User: What surface does this 92-residue minibinder cover on its target, chorismate lyase from Actinomycetes?
Target sequence, possibly a single domain: MDSRDIDDAQDLDQAVRTISLWARDTDNFTQIVSRWLQCPVEYVLLSQSRRTVTEEHATALDIPIDSVALHRHGLLQVTSPGSPIVVADVRATVVERRLSPSAQEALRQGKIPLGVVLGEYRLRRHTRAVTPTAEEDCQGQQALRVKATLTTAGELVAVVDETIYRRLLNYWGTPPGHQIEERKEA
Starting binder: SEEARQEIRELWEEKKGSLTDPKPFMAKVAFLAQNFPGFIVVVVQQAIKVLAEMEKEKAKEILEELRKNYPKSFAKAKNDPEYGALIEQIQN

Here is the predicted structure of the unmutated complex.
């Protein structure tokens, strides 16, 4: 075993520890991802629907077990030649009735990221868990799971479940577009 | 594995809402292809099935994006009797 193998394992462990600390301290998940890459990231909303909450989420939000909440699933991605590179995802469960009418309408339109909508209402984020994922989970693609609650003006309004993918860690300080080979014609 | 194929199918079942717009559709394709890298052909095949149920002009636009971004998997789908027929249905 040579020293490069040990240094690579330490570098990965250090990367996971570093981004875990950022995730614990942030009010803005997108910001820590863009900070890691040293470039802006794009949020893309994949789906939004009203569904019955899980027991876990009902407890975390202090709402009845059979409550209906707004479920949102979005991705954080970076532009590259060809298809975009998905570096993280965000799943959110939002208690719409605890939001102002204007925030509810903005969310129903489905075009504005949750953090932008809530940012105008004294948003605070409380990270509840940061968990490194096992290498065999989800085809070995996940690095970190983050669970947090969001409040506006002191009231619980959402829970978020965020996944950071291992491919994000591979691009520390270097946007993916700068490392990608020139795409050839078929 | 059959477990990965089933997982891909289940993740496509969260299909509503934004699946009719090219950007979120292609983002979902990228999400699945990057999380299941040994199964890109399956991801593209499932995307084609979804497109076959979509309004034709939107489906044509997204189908062309699939061809551009996943040319090898698209070619395999076009040569498959089932998915090739779906591609023809969308294009015509």
């Amino acid at each position: 075993m040579d020293s490069r193998d040990i240094d690579d394992a330490q570098d990965l462990d250090q990367a996971v520890r570093t981004i875990s600390l950022w995730a614990r301290d942030t009010d803005n998940f997108t910001q820590i991802v863009s900070r890691w890459l040293q470039c802006p990231v794009e949020y893309v909303l994949l789906s939004q629907s009203r569904r019955t909450v899980t027991e876990e989420h009902a407890t975390a939000l202090d709402i009845p077990i059979d409550s209906v909440a707004l479920h949102r699933h979005g991705l954080l991605q970076v532009t590259s030649p060809g298809s975009p590179i998905v570096v993280a995802d965000v799943r959110a469960t939002v208690v719409e009735r605890r939001l102002s009418p204007s925030a509810q309408e903005a969310l129903r339109q489905g075009k504005i990221p949750l953090g932008v909508v809530l940012g105008e209402y004294r948003l605070r984020r409380h990270t509840r868990a940061v968990t490194p994922t096992a290498e065999e989970d989800c085809q070995g693609q996940q690095a970190l799971r983050v669970k947090a609650t969001l409040t506006t003006a002191g009231e619980l309004v959402a829970v978020v479940d965020e996944t950071i993918y291992r491919r994000l860690l591979n691009y520390w300080g270097t946007p993916p577009g700068h490392q990608i080979e020139e795409r050839k014609e078929a | 594995s059959e477990e990965a194929r089933q997982e891909i199918r289940e993740l496509w079942e969260e299909k509503k809402g934004s699946l009719t717009d090219p950007k979120p559709f292609m983002a979902k394709v990228a999400f699945l292809a990057q999380n299941f890298p040994g199964f890109i052909v399956v991801v593209v095949q499932q995307a084609i099935k979804v497109l076959a149920e979509m309004e034709k002009e939107k489906a044509k636009e997204i189908l062309e994006e699939l061809r551009k971004n996943y040319p090898k998997s698209f070619a395999k789908a076009k040569n498959d009797p089932e998915y090739g027929a779906l591609i023809e249905q969308i294009q015509n």

Model: It covers a face made mostly of strands. The target offers nonpolar V44, L46, L75 and V86, the rings of H73 and Y165, and charged E42, R91 and R167, along with loop residues P84 and Q139. The binder meets them mainly through its second helix. All structures and outcomes here are computed, with each effect inferred by comparing predicted interfaces, and none is measured.

User: Taking the starting binder as the incumbent, the best design so far, how would you rate Q34M/F36L?

Model: It is predicted to hurt badly. In the incumbent, binder Q34 hydrogen-bonds to the backbone of target P84 and V86 and to R167, while binder F36, in a loop, rests against target Q139. The variant has no reliable docked arrangement. Methionine cannot replace the amide's hydrogen bonds and leucine offers less surface than phenylalanine, so either mutation could be responsible.

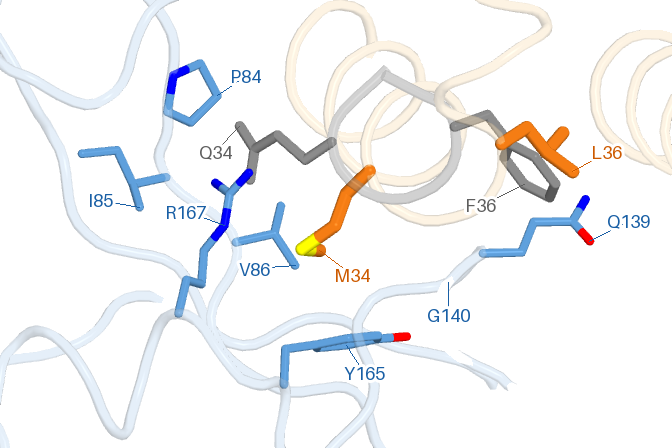
Q34M/F36L near target P84, V86, Q139 and R167, with old side chains in gray, new ones in orange and target residues in blue. These views use one predicted model apiece and draw its polar contacts as dashes; only those that persist from model to model count as bonds in the text.

User: Were the binder to carry F31N, how would it fare?

Model: Likely far worse than the incumbent. Binder F31, on helix 2, nestles among target H73, L75, V86 and Y165, and with asparagine there the prediction cannot place the binder with confidence. Presumably the small polar side chain gives up packing that nothing else in this variant makes good.

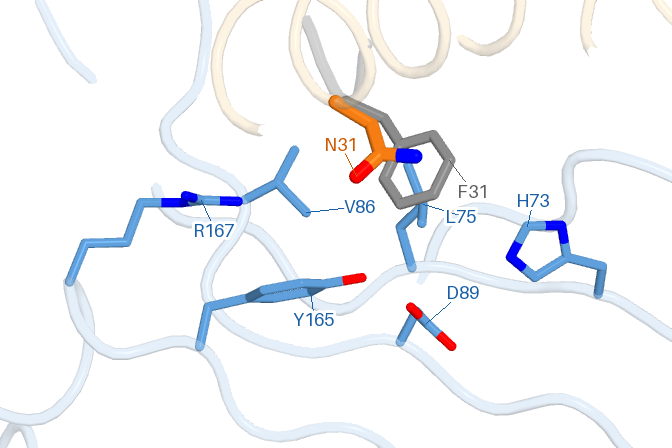
F31N laid onto the incumbent's pose, beside target H73, L75, V86 and Y165.

User: How does F31Y/Q34L compare?

Model: It fares worse in the prediction. Binder Y31 keeps target H73 and L75, picks up L46 and hydrogen-bonds to R91, but leaves V86 and Y165. Binder L34 lies against those two instead, without glutamine's hydrogen bonds, and binder N35 loses its bond to target R167. The added nonpolar contact seems a poor trade for that polar network, though the two mutations cannot be judged separately.

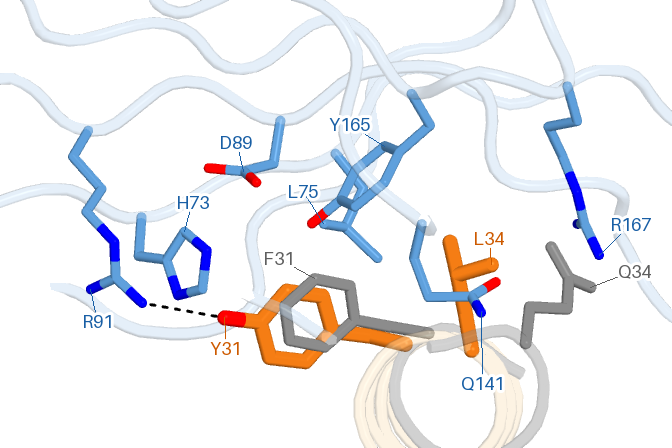
F31Y/Q34L with target H73, L75, R91, Y165 and R167.

User: Is D21E predicted to strengthen or weaken binding?

Model: It is predicted to weaken it. Binder position 21 sits in the loop before helix 2, and neither acid makes lasting contact with the target. Elsewhere, a hydrogen bond from binder Q34 to target R167 disappears. The longer side chain might alter how the loop sets up the helix, but the local contacts do not explain the result.

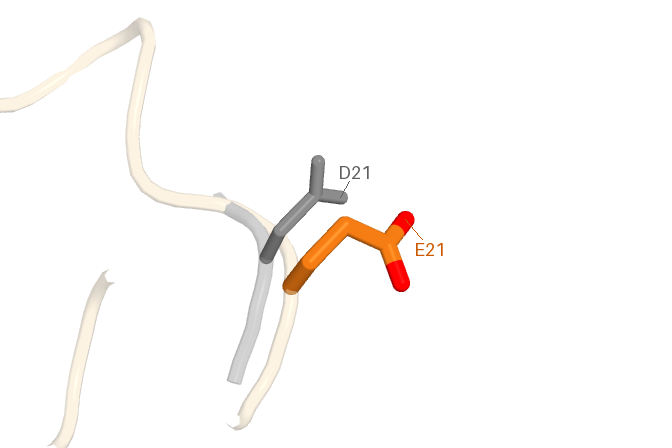
D21E, with no target residue near enough to be drawn.

User: Tell me what N35K/Y70F does to affinity.

Model: It lowers predicted affinity sharply. Binder N35, at the end of helix 2, leans on target Y165 and hydrogen-bonds to both Y165 and R167, whereas binder Y70 only grazes target S83. No dependable complex emerges for the variant. Lysine would bring a positive charge close to R167, a plausible cause, although losing the tyrosine hydroxyl may also matter.

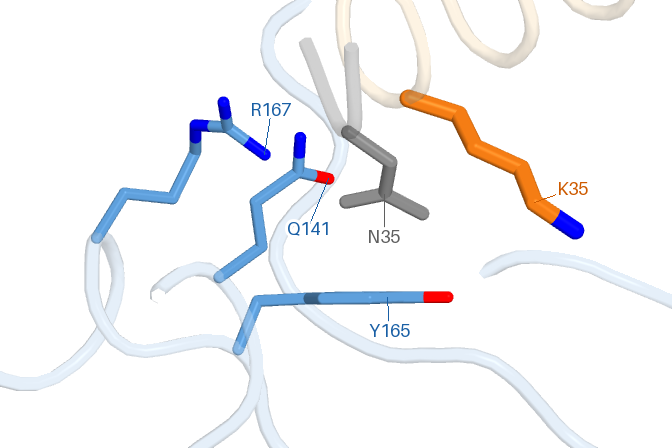
N35K beside target Q141, Y165 and R167.

User: Does E14A strengthen the binder's hold?

Model: No, predicted binding stays roughly where it is. Binder E14, on helix 1, forms a salt bridge with target R91, and alanine makes no steady contact in its place. The bridge appears dispensable, perhaps because water competes well for both charges. The starting binder remains the incumbent.

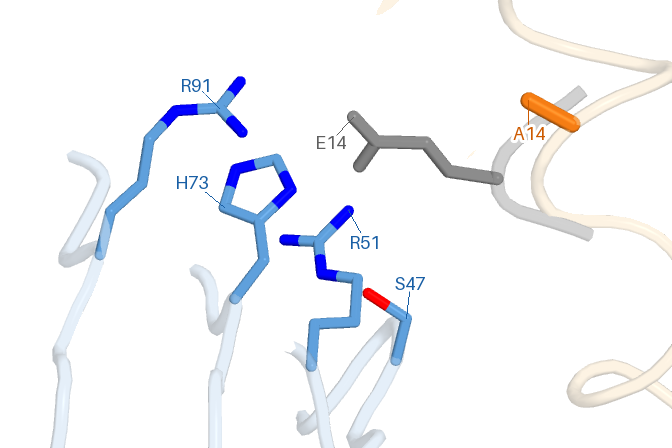
E14A with target S47, R51, H73 and R91.

User: Does F36I/Y70L help or hurt?

Model: It hurts heavily in the prediction. The binder gives up the ring that meets target Q139 and the one that brushes target S83, and its placement becomes uncertain. Those contacts look modest for so large a loss. The aromatic residues may also support the binder's own fold, which branched aliphatic side chains might do less well.

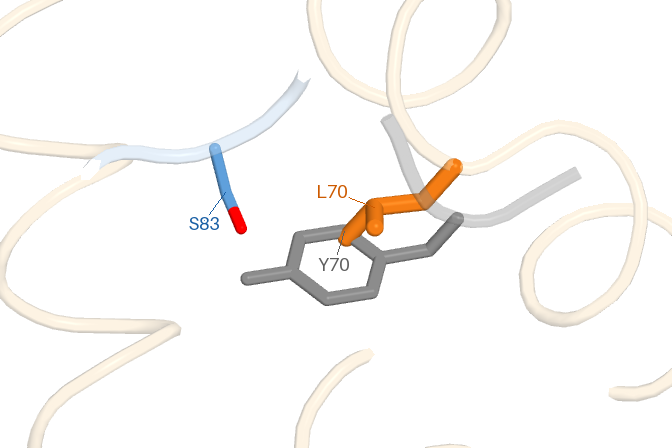
Y70L laid onto the incumbent's pose, next to target S83.

User: How would a binder with P24L/P37A do?

Model: Likely much worse than the incumbent. Binder P24, early in helix 2, only skims target V44, L45 and L46, and binder P37, in the following loop, is in faint contact with target Q141. The variant finds no convincing position on the target. Proline restricts the backbone, so one or both may serve mainly to shape this segment.

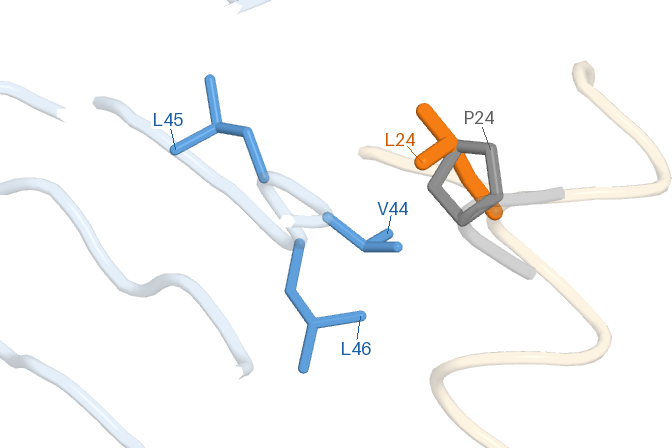
P24L alongside target V44, L45 and L46.

User: How does E14N/A27Y fare?

Model: Far worse, as modelled. It removes binder E14's salt bridge to target R91 and puts a large ring where binder A27 fits against target V44, leaving no trustworthy complex. Since E14A is tolerated, crowding between helix 2 and the target strand is the likelier explanation, but A27Y is not tested alone.

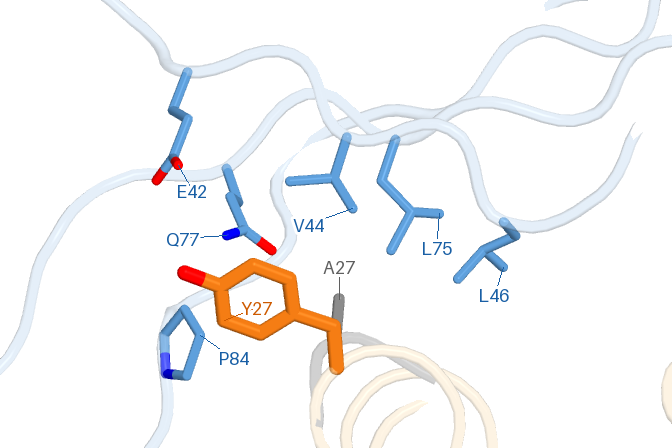
A27Y among target E42, V44, L46, L75, Q77 and P84.

User: Should E14M/Q34D strengthen or weaken binding?

Model: It is predicted to weaken it greatly, and the docking becomes unreliable. Again the bridge to target R91 goes, but suspicion falls more on binder position 34. Aspartate is shorter than glutamine and has no side-chain hydrogen-bond donor, so it is ill suited to the bonds with the backbone of target P84 and V86, even with R167 nearby. A contribution from M14 cannot be excluded.

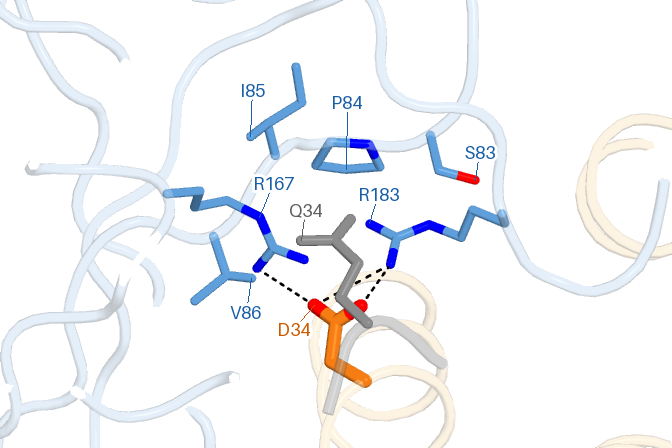
Q34D near target P84, I85, V86 and R167.

User: What does N35D do to affinity?

Model: Predicted affinity drops steeply. Binder N35's bonds to target Y165 and R167 give way to a complex too uncertain to interpret. Aspartate has nearly the same shape and might seem a natural partner for arginine, yet it lacks the amide's donor and costs more to strip of water. Together with the lysine variant, this suggests that the site prefers a neutral amide to either charge.

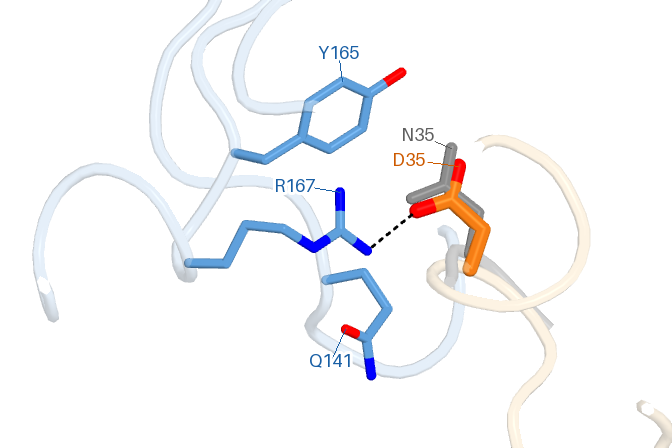
N35D with target Q141, Y165 and R167.

User: Does F36L/Y70N tighten the grip on the target?

Model: No, predicted binding gets much weaker. The incumbent's contacts from binder F36 to target Q139 and, lightly, from binder Y70 to target S83 are replaced by no settled binding mode. Every variant altering either aromatic residue has fared very poorly, but each carries a second mutation, so their separate importance is unresolved.

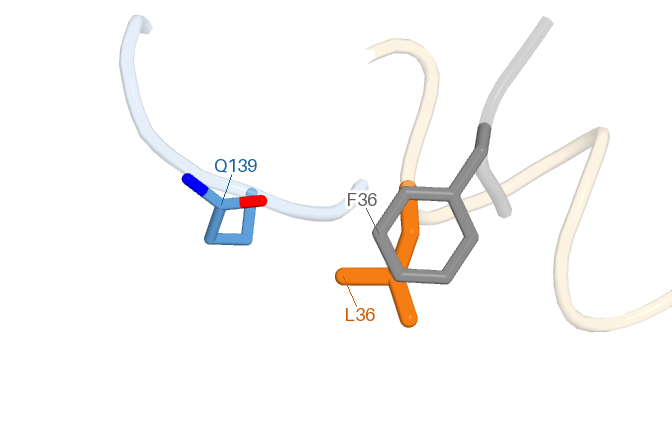
F36L next to target Q139.

User: How do you rate K15Y/F31N?

Model: It is predicted to help, and it becomes the incumbent. Binder K15, on helix 1, has no stable target contact, whereas Y15 lies against target S47 and H73 and hydrogen-bonds to H73 and R91. Binder N31 lets go of H73, retains L75, V86 and Y165, and adds hydrogen bonds to Y165 and R167. Binder Q34 trades its backbone bond to R167 for packing against that residue.

Because F31N alone does so poorly, K15Y is what makes the difference in this background. Plausibly the tyrosine takes over covering target H73, freeing position 31 for a polar role. How K15Y would do with F31 retained is unknown.

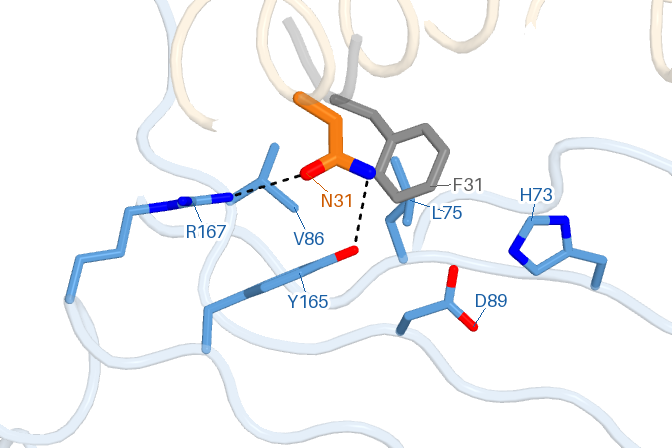
F31N with target H73, L75, V86, Y165 and R167.

User: Were this incumbent to gain K28F, how would it fare?

Model: Likely better, so K28F is carried forward with K15Y/F31N. Both lysine and phenylalanine at this helix 2 position touch target L46, but the ring probably gives the leucine a broader nonpolar partner. Binder S18 also gains a hydrogen bond to the backbone of L46 and contact with target S47, which may share the credit. Binder E14's salt bridge to target R91 is lost, consistent with its being dispensable.

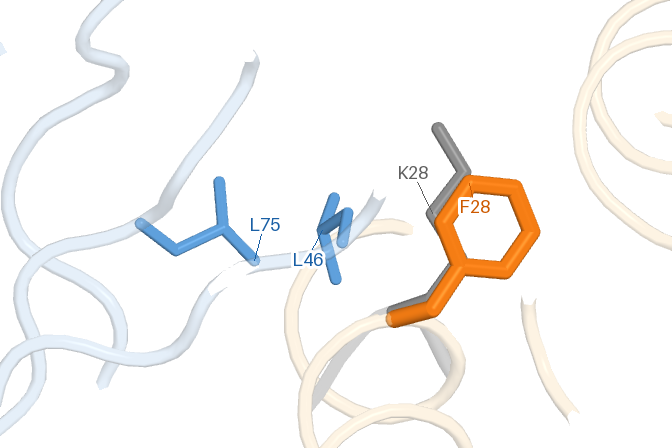
K28F beside target L46 and L75.

User: How does A30L compare with that incumbent?

Model: It is predicted to fare worse and is not kept. Binder A30 sits against target P84, and leucine reaches V86 as well, but binder K23 loses its packing against target E42. The extra bulk may nudge helix 2, gaining contact in one place at the expense of another.

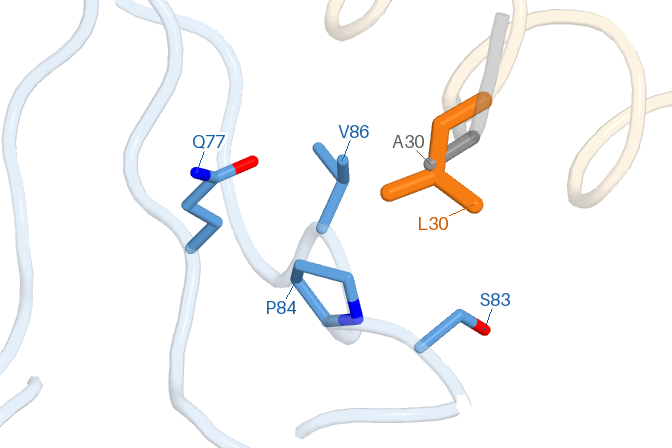
A30L near target Q77, S83, P84 and V86.

User: Which design comes out best overall?

Model: The one carrying K15Y/K28F/F31N, which is predicted to bind far better than the start, with a confidently modelled interface.
Its sequence: SEEARQEIRELWEEYKGSLTDPKPFMAFVANLAQNFPGFIVVVVQQAIKVLAEMEKEKAKEILEELRKNYPKSFAKAKNDPEYGALIEQIQN

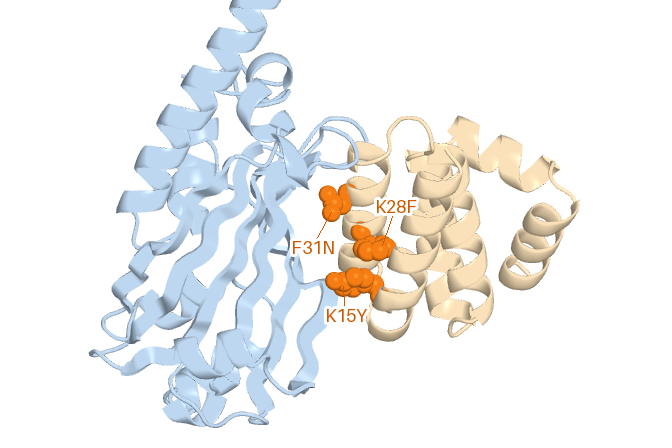
The final complex, with the target in pale blue, the binder in pale orange and side chains that differ from the start as orange spheres.

User: What does this target want from a binder?

Model: The predictions favor aromatic cover on one side of the site and neutral amides on the other. Binder Y15 supplies a ring and hydrogen bonding around target S47, H73 and R91, while binder F28 covers target L46, supported by S18 and L19. Binder N31, Q34 and N35 engage target Y165, R167 and the backbone of P84 and V86, with N31 favored only alongside Y15.

Small side chains appear to suit binder positions 27 and 30, facing target V44 and P84. Binder K23 pairs with target E42, whereas E14's salt bridge seems optional. The predictions discourage charge at binder position 35, lengthening D21 and, less directly, replacing Q34. Binder P24, F36, P37 and Y70 are safest retained, though the evidence for them comes only from paired mutations.